Side-chain replacements in a minibinder for a Bacillales cupin

The starting design was a 65-residue minibinder that sat against a cupin domain-containing protein from Bacillales, mainly through its first helix, the following loop and its C-terminal tail. All structures and binding effects described here were computed, and none was observed experimentally.

Target sequence: MNLERLEQAFGSLVSPTPAQLRHALVSLSPCMEQLGPYIPEPLNLPYGRKVLFSTPHVEVVLIHLPTEQESIPHNHGDSFGWELVVSGTLTNMIYVQTNNENEVLRAQTTHVSTGEYYFVEPGEIHAIRNNGQSPVVSINVYSPPLRNCRQYCPFEPTT

Starting design: MKFRKGMTPNEFAIAVYRLMKKNLGKTMEETFEANKFEFEMKYEEGYAEVTDKYGNSAEVENPYV

Computed backbone of the complex, before any changes:
């Protein structure tokens, strides 16, 4: 995986459709074995996050989610995207807003295994978690690049 | 009570992340403005440069995935 391959896959995309963005992401499949040196270690987040490539139209991010770690619930502003799991199994938790706009309830949980990908819908509120026994590595692509993402506090009902 | 004079960059960044977890329905920018931090967003680098009123400063990572 190098800058030239990222430029070839994404560099000419202008306001891509979901299908075009996914096709570009899938075109990186031959390079996935070369990710090791680029995998970000957690620093101050419970997971590693590194922007690999960015243009005015697309953003490519590498994620390293250790076992038992999770993100806060958040949206992606006006962006859509794809999350390709390179190793491990990602738990994706989808939330819905309550009557209190700042609180969210978990509505759905899905599992995304190695080699599978998940569509990020505009406005969707989610969090990711690693419930497995090995680290999760994923490549996340967004269009446009992430701006104005909002975070939320999950409301967890008692028993 | 998490922000005090003389925090290391690592301590400060962790405290800011914990603050973000409590800021319902807000962006990073809105959270920083509400807490009167001075900041500069470095989107292509994946963080913000943030300074509080005590002069604590750090690179605060973008948490969105």

The binder's first helix lay along target residues Asn44 to Pro46. The next loop paired its backbone with target Gln151, while binder Glu30 formed a salt bridge with target Arg150. The tail ran past target Leu45 and Arg49 and ended with Val65 against target Tyr47, Ile63 and Ile128. Each trial made replacements in the best binder so far, called the reference, and was compared with it.

Trial 1, I14N+P63Y, ranked worse than the start. Asn14 only grazed target Asn44, where isoleucine had packed. Tyr63 kept proline's contacts and reached target Gln151, but binder Tyr17 left target Leu45 and Pro46 for Asn44. Poorer seating of the helix may have contributed.

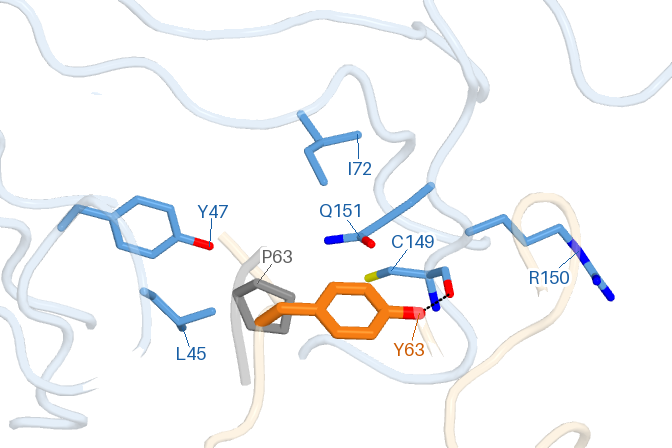
P63Y, with the old side chain in gray, the new in orange and target residues, including Leu45, Tyr47 and Gln151, in blue. Each close-up shows one of several predicted models, with close polar atoms joined by dashes; only those that persist from model to model count as bonds in the text.

In trial 2, N10T+K21E raised computed binding and became the reference. Thr10 gave up a hydrogen bond to target Asn44, and Glu21 lay against target Ile72 as lysine had. The backbone of binder Val65 gained hydrogen bonds to target His76 and His126, a possible source of the gain that cannot be assigned to either replacement.

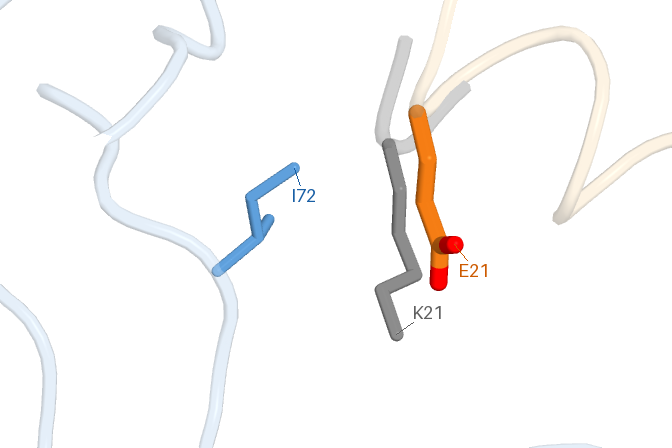
K21E beside target Ile72.

Trial 3 made R18E+L24P+E44D and was far inferior by the score. In the reference, Leu24 rested on target Gln151 to Cys153, Glu44 brushed target Val51 and Ser54, and Arg18 had no steady partner. The variant could not be placed reliably, so contacts do not explain the drop.

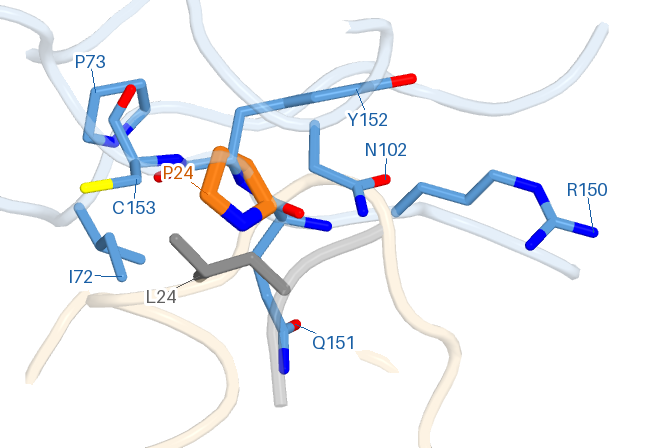
L24P near target Asn102 and Gln151 to Cys153, with the variant laid onto the reference pose.

With E44Y+P63I+Y64Q in trial 4, computed binding fell steeply, and no dependable pose emerged. Pro63 had rested on target Leu45, and Tyr64 on target His74, Cys149 and Gln151. Losing a rigid residue and an aromatic ring together may have unsettled the tail.

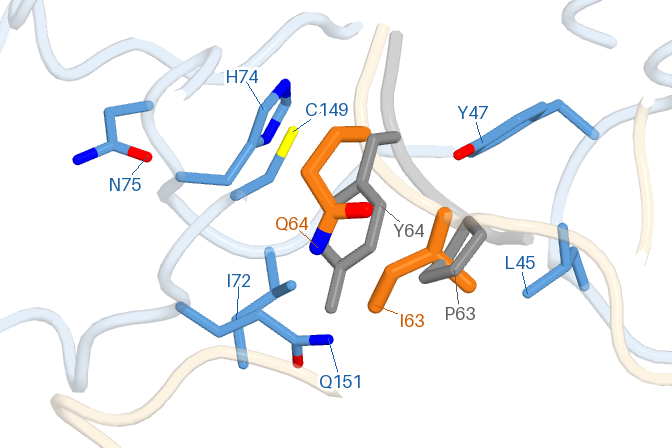
Y64Q and P63I among target Leu45, Tyr47, His74, Cys149 and Gln151.

Trial 5, Y43T+E44V+N62D, ranked far worse, and its placement was uncertain. Tyr43 had leaned on target Arg147, and the Asn62 backbone had bonded to target Arg49. An aspartate near that arginine might seem attractive, but this combination showed no benefit.

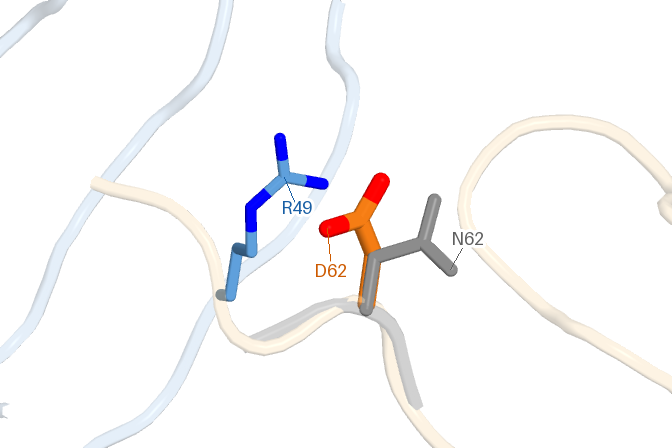
N62D beside target Arg49.

In trial 6, T10N+L24P+E44D was superior by the score and became the reference, with Glu21 retained. Pro24 settled against target Asn102, Tyr152 and Cys153. Asp44 hydrogen-bonded to target Ser54, which the longer glutamate had only skimmed. The restored Asn10 hardly met target Asn44, although binder Ile14 now packed there. Since L24P+E44D also appeared in trial 3, that earlier loss probably involved Glu18, Thr10 or both.

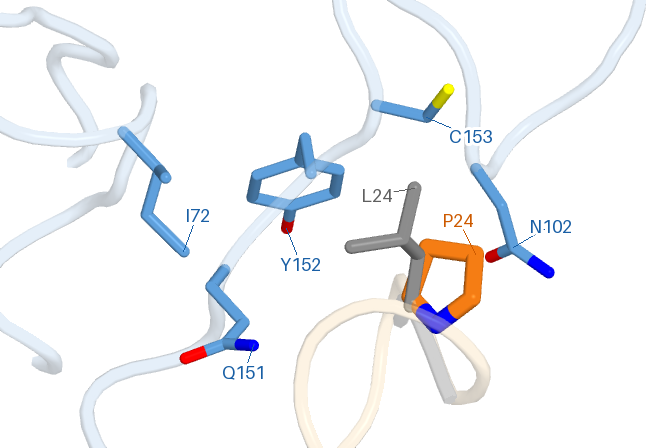
L24P with target Asn102, Gln151, Tyr152 and Cys153.

Computed binding went down sharply in trial 7 with Y17V+M20S+V65A. All three side chains shrank. Val17 kept target Leu45 but lost Asn44, and Ser20 lost methionine's packing and backbone hydrogen bond with target Gln151. Ala65 packed against the same residues as valine, though it presumably filled the space less well.

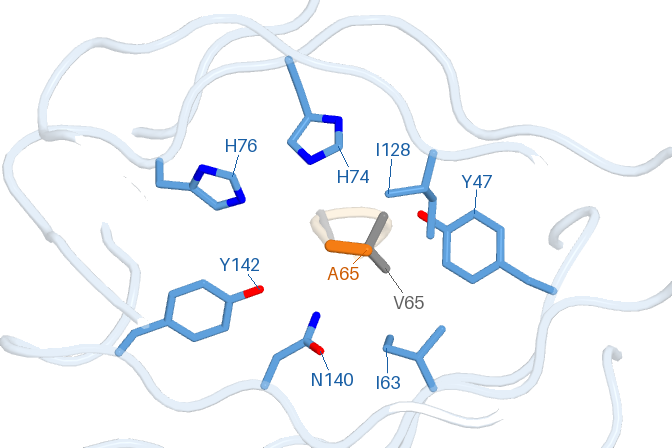
V65A among target Tyr47, Ile63, His74 and Ile128.

Trial 8, R18E+E61Y, ranked worse. Position 18 still had no lasting target contact, and Tyr61 lay on target Leu45 as glutamate had. Binder Pro63, however, lost its packing on Leu45, and binder Met20 its packing on target Gln151. Either the ring's bulk or the charge reversal could have been responsible.

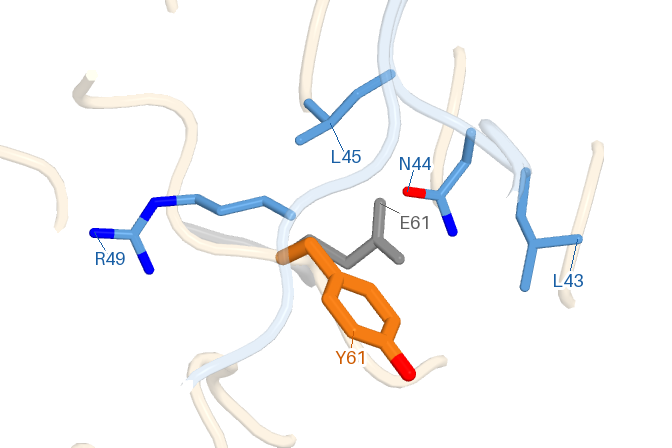
E61Y near target Leu43, Asn44, Leu45 and Arg49.

In trial 9, I14S+Y17W+E61K proved far inferior by the score. Ser14 traded packing for a hydrogen bond with target Asn44, Trp17 spread over target Leu45, Pro46 and Ile72, and Lys61 stayed on Leu45. Binder Met20 no longer packed against target Gln151, but these modest shifts do not explain so large a loss.

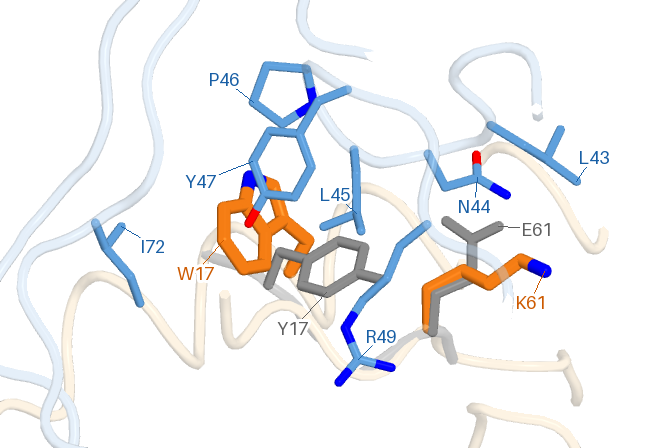
Y17W and E61K with target Leu45, Pro46, Arg49 and Ile72.

Trial 10, D44Q+N62I, left computed binding about level, and the reference stood. Gln44 lost the hydrogen bond to target Ser54, while Ile62 kept the backbone bond to target Arg49 and added packing against it. The effects may have cancelled, or both may have been small.

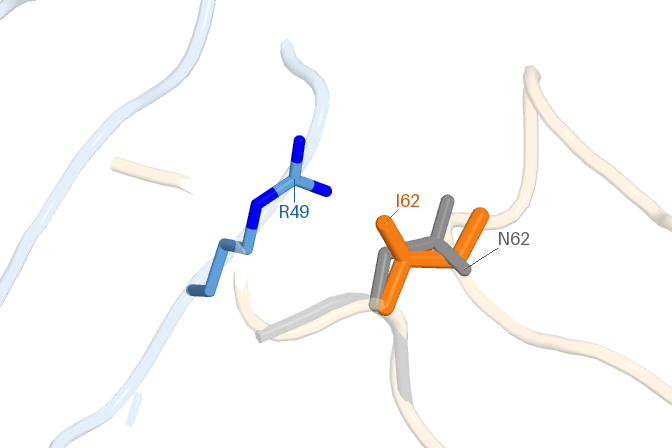
N62I beside target Arg49.

P24F+M41F+E61Y, in trial 11, ranked worse. Phe24 reached across target Glu101 to Val104 but gave up Cys153, and Phe41 found no steady partner. Tyr61 covered target Leu43 and Leu45, and binder Pro63 lost Leu45 as in trial 8, suggesting that the tyrosine competed with it for that leucine.

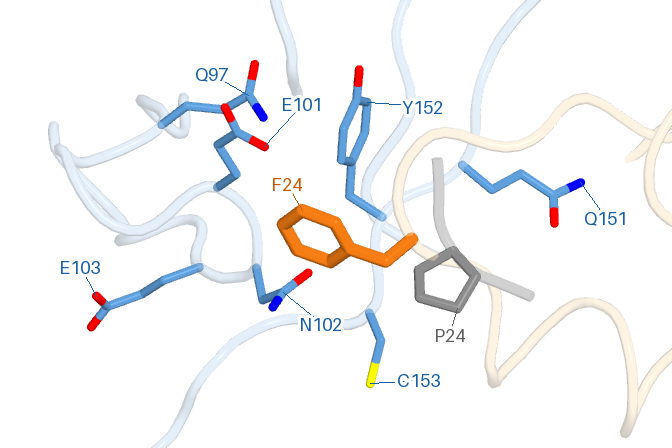
P24F near target Glu101, Asn102, Glu103, Tyr152 and Cys153.

Trial 12 introduced I14L+Y17W, and computed binding went down. Neither new residue kept its predecessor's packing on target Asn44, although Trp17 still met Leu45. Shape seemed to matter on this helix face, since both replacements were hydrophobic.

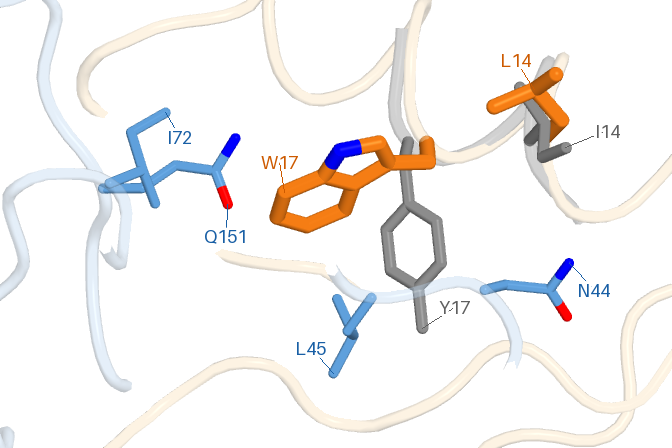
Y17W and I14L with target Asn44, Leu45, Ile72 and Gln151.

In trial 13, N10Q+E21K+D44S ranked far worse and gave no trustworthy pose. It removed the aspartate that had bonded to target Ser54 and changed two residues with only glancing contacts. The loss of negative charge may have mattered, but no replacement was isolated.

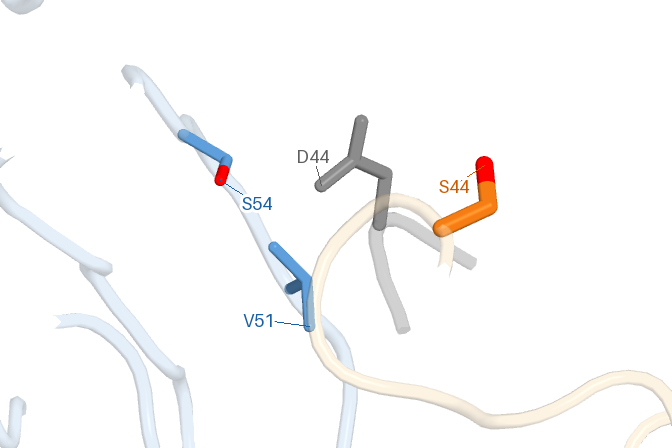
D44S beside target Val51 and Ser54.

Trial 14, E61F+P63N, was far inferior by the score. Phe61 extended from target Leu45 to Tyr47 and Arg49. Asn63 abandoned proline's contacts with target Leu45 and Tyr47 and bonded to Arg49 and the backbone of Leu146 and Cys149. The tail had apparently moved to a less favorable position despite its new hydrogen bonds.

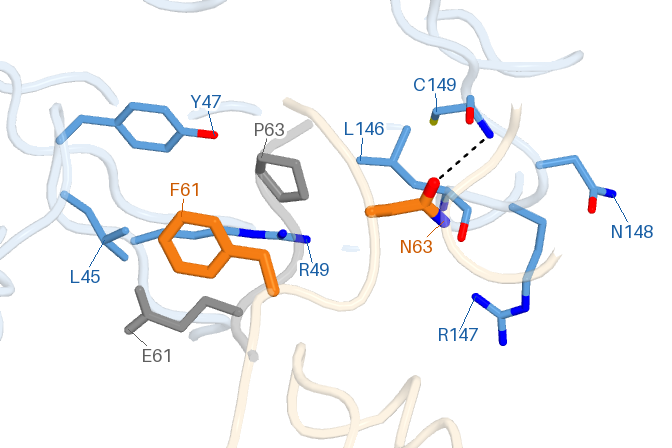
P63N and E61F near target Leu45, Tyr47, Arg49, Leu146 and Cys149, with the old binder laid onto the new pose.

With N10Y+E21Q+E61L, trial 15 lowered computed binding. Tyr10 made only faint contact with target Leu43 and Asn44, Gln21 rested on target Ile72, and Leu61 met Asn44 as well as Leu45. The contacts offer no clear cause, though removing two carboxylates is a candidate.

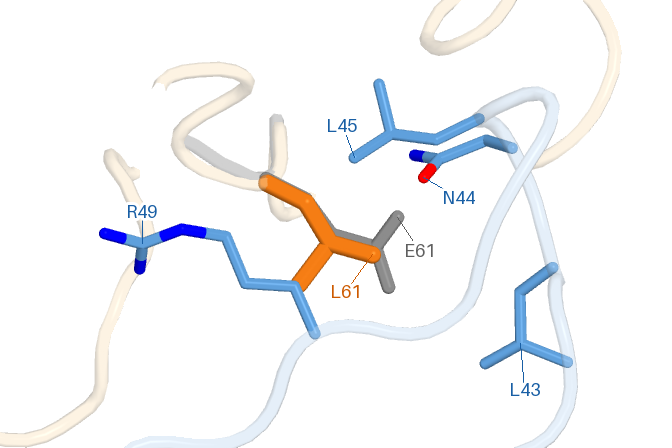
E61L near target Leu43, Asn44, Leu45 and Arg49.

Trial 16, D44L+E61A+V65L, ranked far worse. Leu44 bonded to target Ser54 through its backbone and reached Pro145, while Ala61 lost target Leu45. Leu65 kept valine's contacts and added target Arg49 and Asn140. The extra contacts may have failed to offset the shortening at position 61, or leucine may have fitted the pocket poorly.

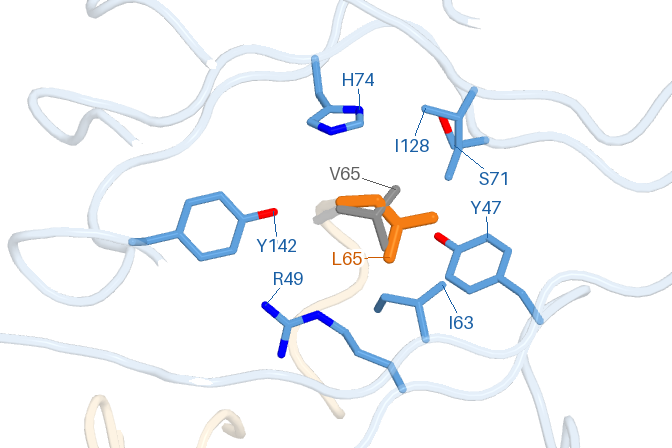
V65L among target Tyr47, Arg49, Ile63 and Ile128.

In trial 17, I14N+N62D sent computed binding far down and left the pose unresolved. Ile14 had packed against target Asn44, and the Asn62 backbone had bonded to target Arg49. Each replacement had already appeared in a losing variant, so both remain suspect.

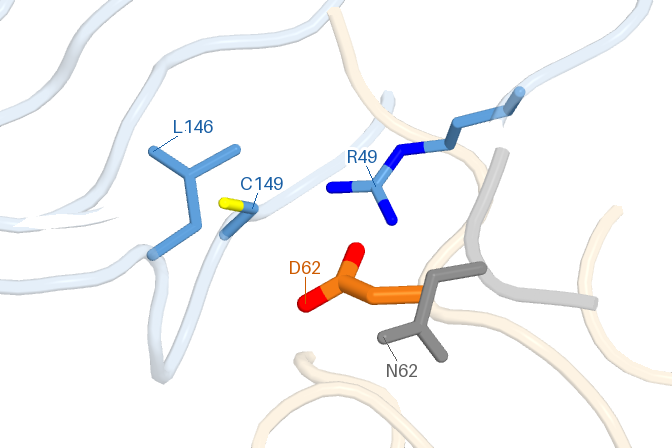
N62D with target Arg49, Leu146 and Cys149.

The best design was that of trial 6, which differed from the start by K21E+L24P+E44D. It ranked far better than the start, and its interface was predicted with confidence.

Final design: MKFRKGMTPNEFAIAVYRLMEKNPGKTMEETFEANKFEFEMKYDEGYAEVTDKYGNSAEVENPYV

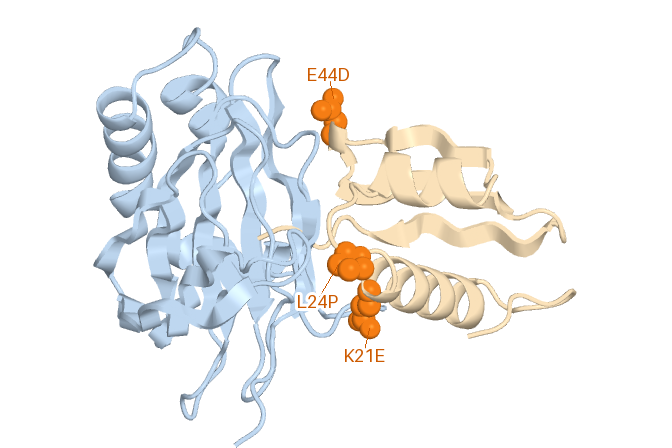
The final complex, with the target in pale blue, the binder in pale orange and side chains that differ from the start as orange spheres.

The predictions favor a binder whose tail offers backbone hydrogen bonds to target Tyr47, Arg49, His74, His76, His126 and Tyr142. In the best design this went with a rigid Pro63 on target Leu45, an aromatic Tyr64 against target His74 and Cys149, and a medium-sized hydrophobic Val65 in the pocket. On the helix they favor Ile14 and Tyr17 against the target's Asn44 and Leu45 loop, and the long Met20 against target Gln151. Binder Gly25 and Glu30, never varied, held target Gln151 and Arg150. A compact Pro24 by target Tyr152, an acidic Glu21 and a short hydrogen-bonding Asp44 by target Ser54 completed the preferred set, though Gln44 with Ile62 did about as well.

Because replacements always came in groups, the preferences at single positions are inferences. The predictions argue against aspartate at binder position 62, tryptophan at 17, glutamate at 18, resizing Val65, and replacing Glu61 or Pro63. Larger side chains often added contacts in variants that ranked worse, so the predictions favor preserving the fit of the tail and helix over adding bulk.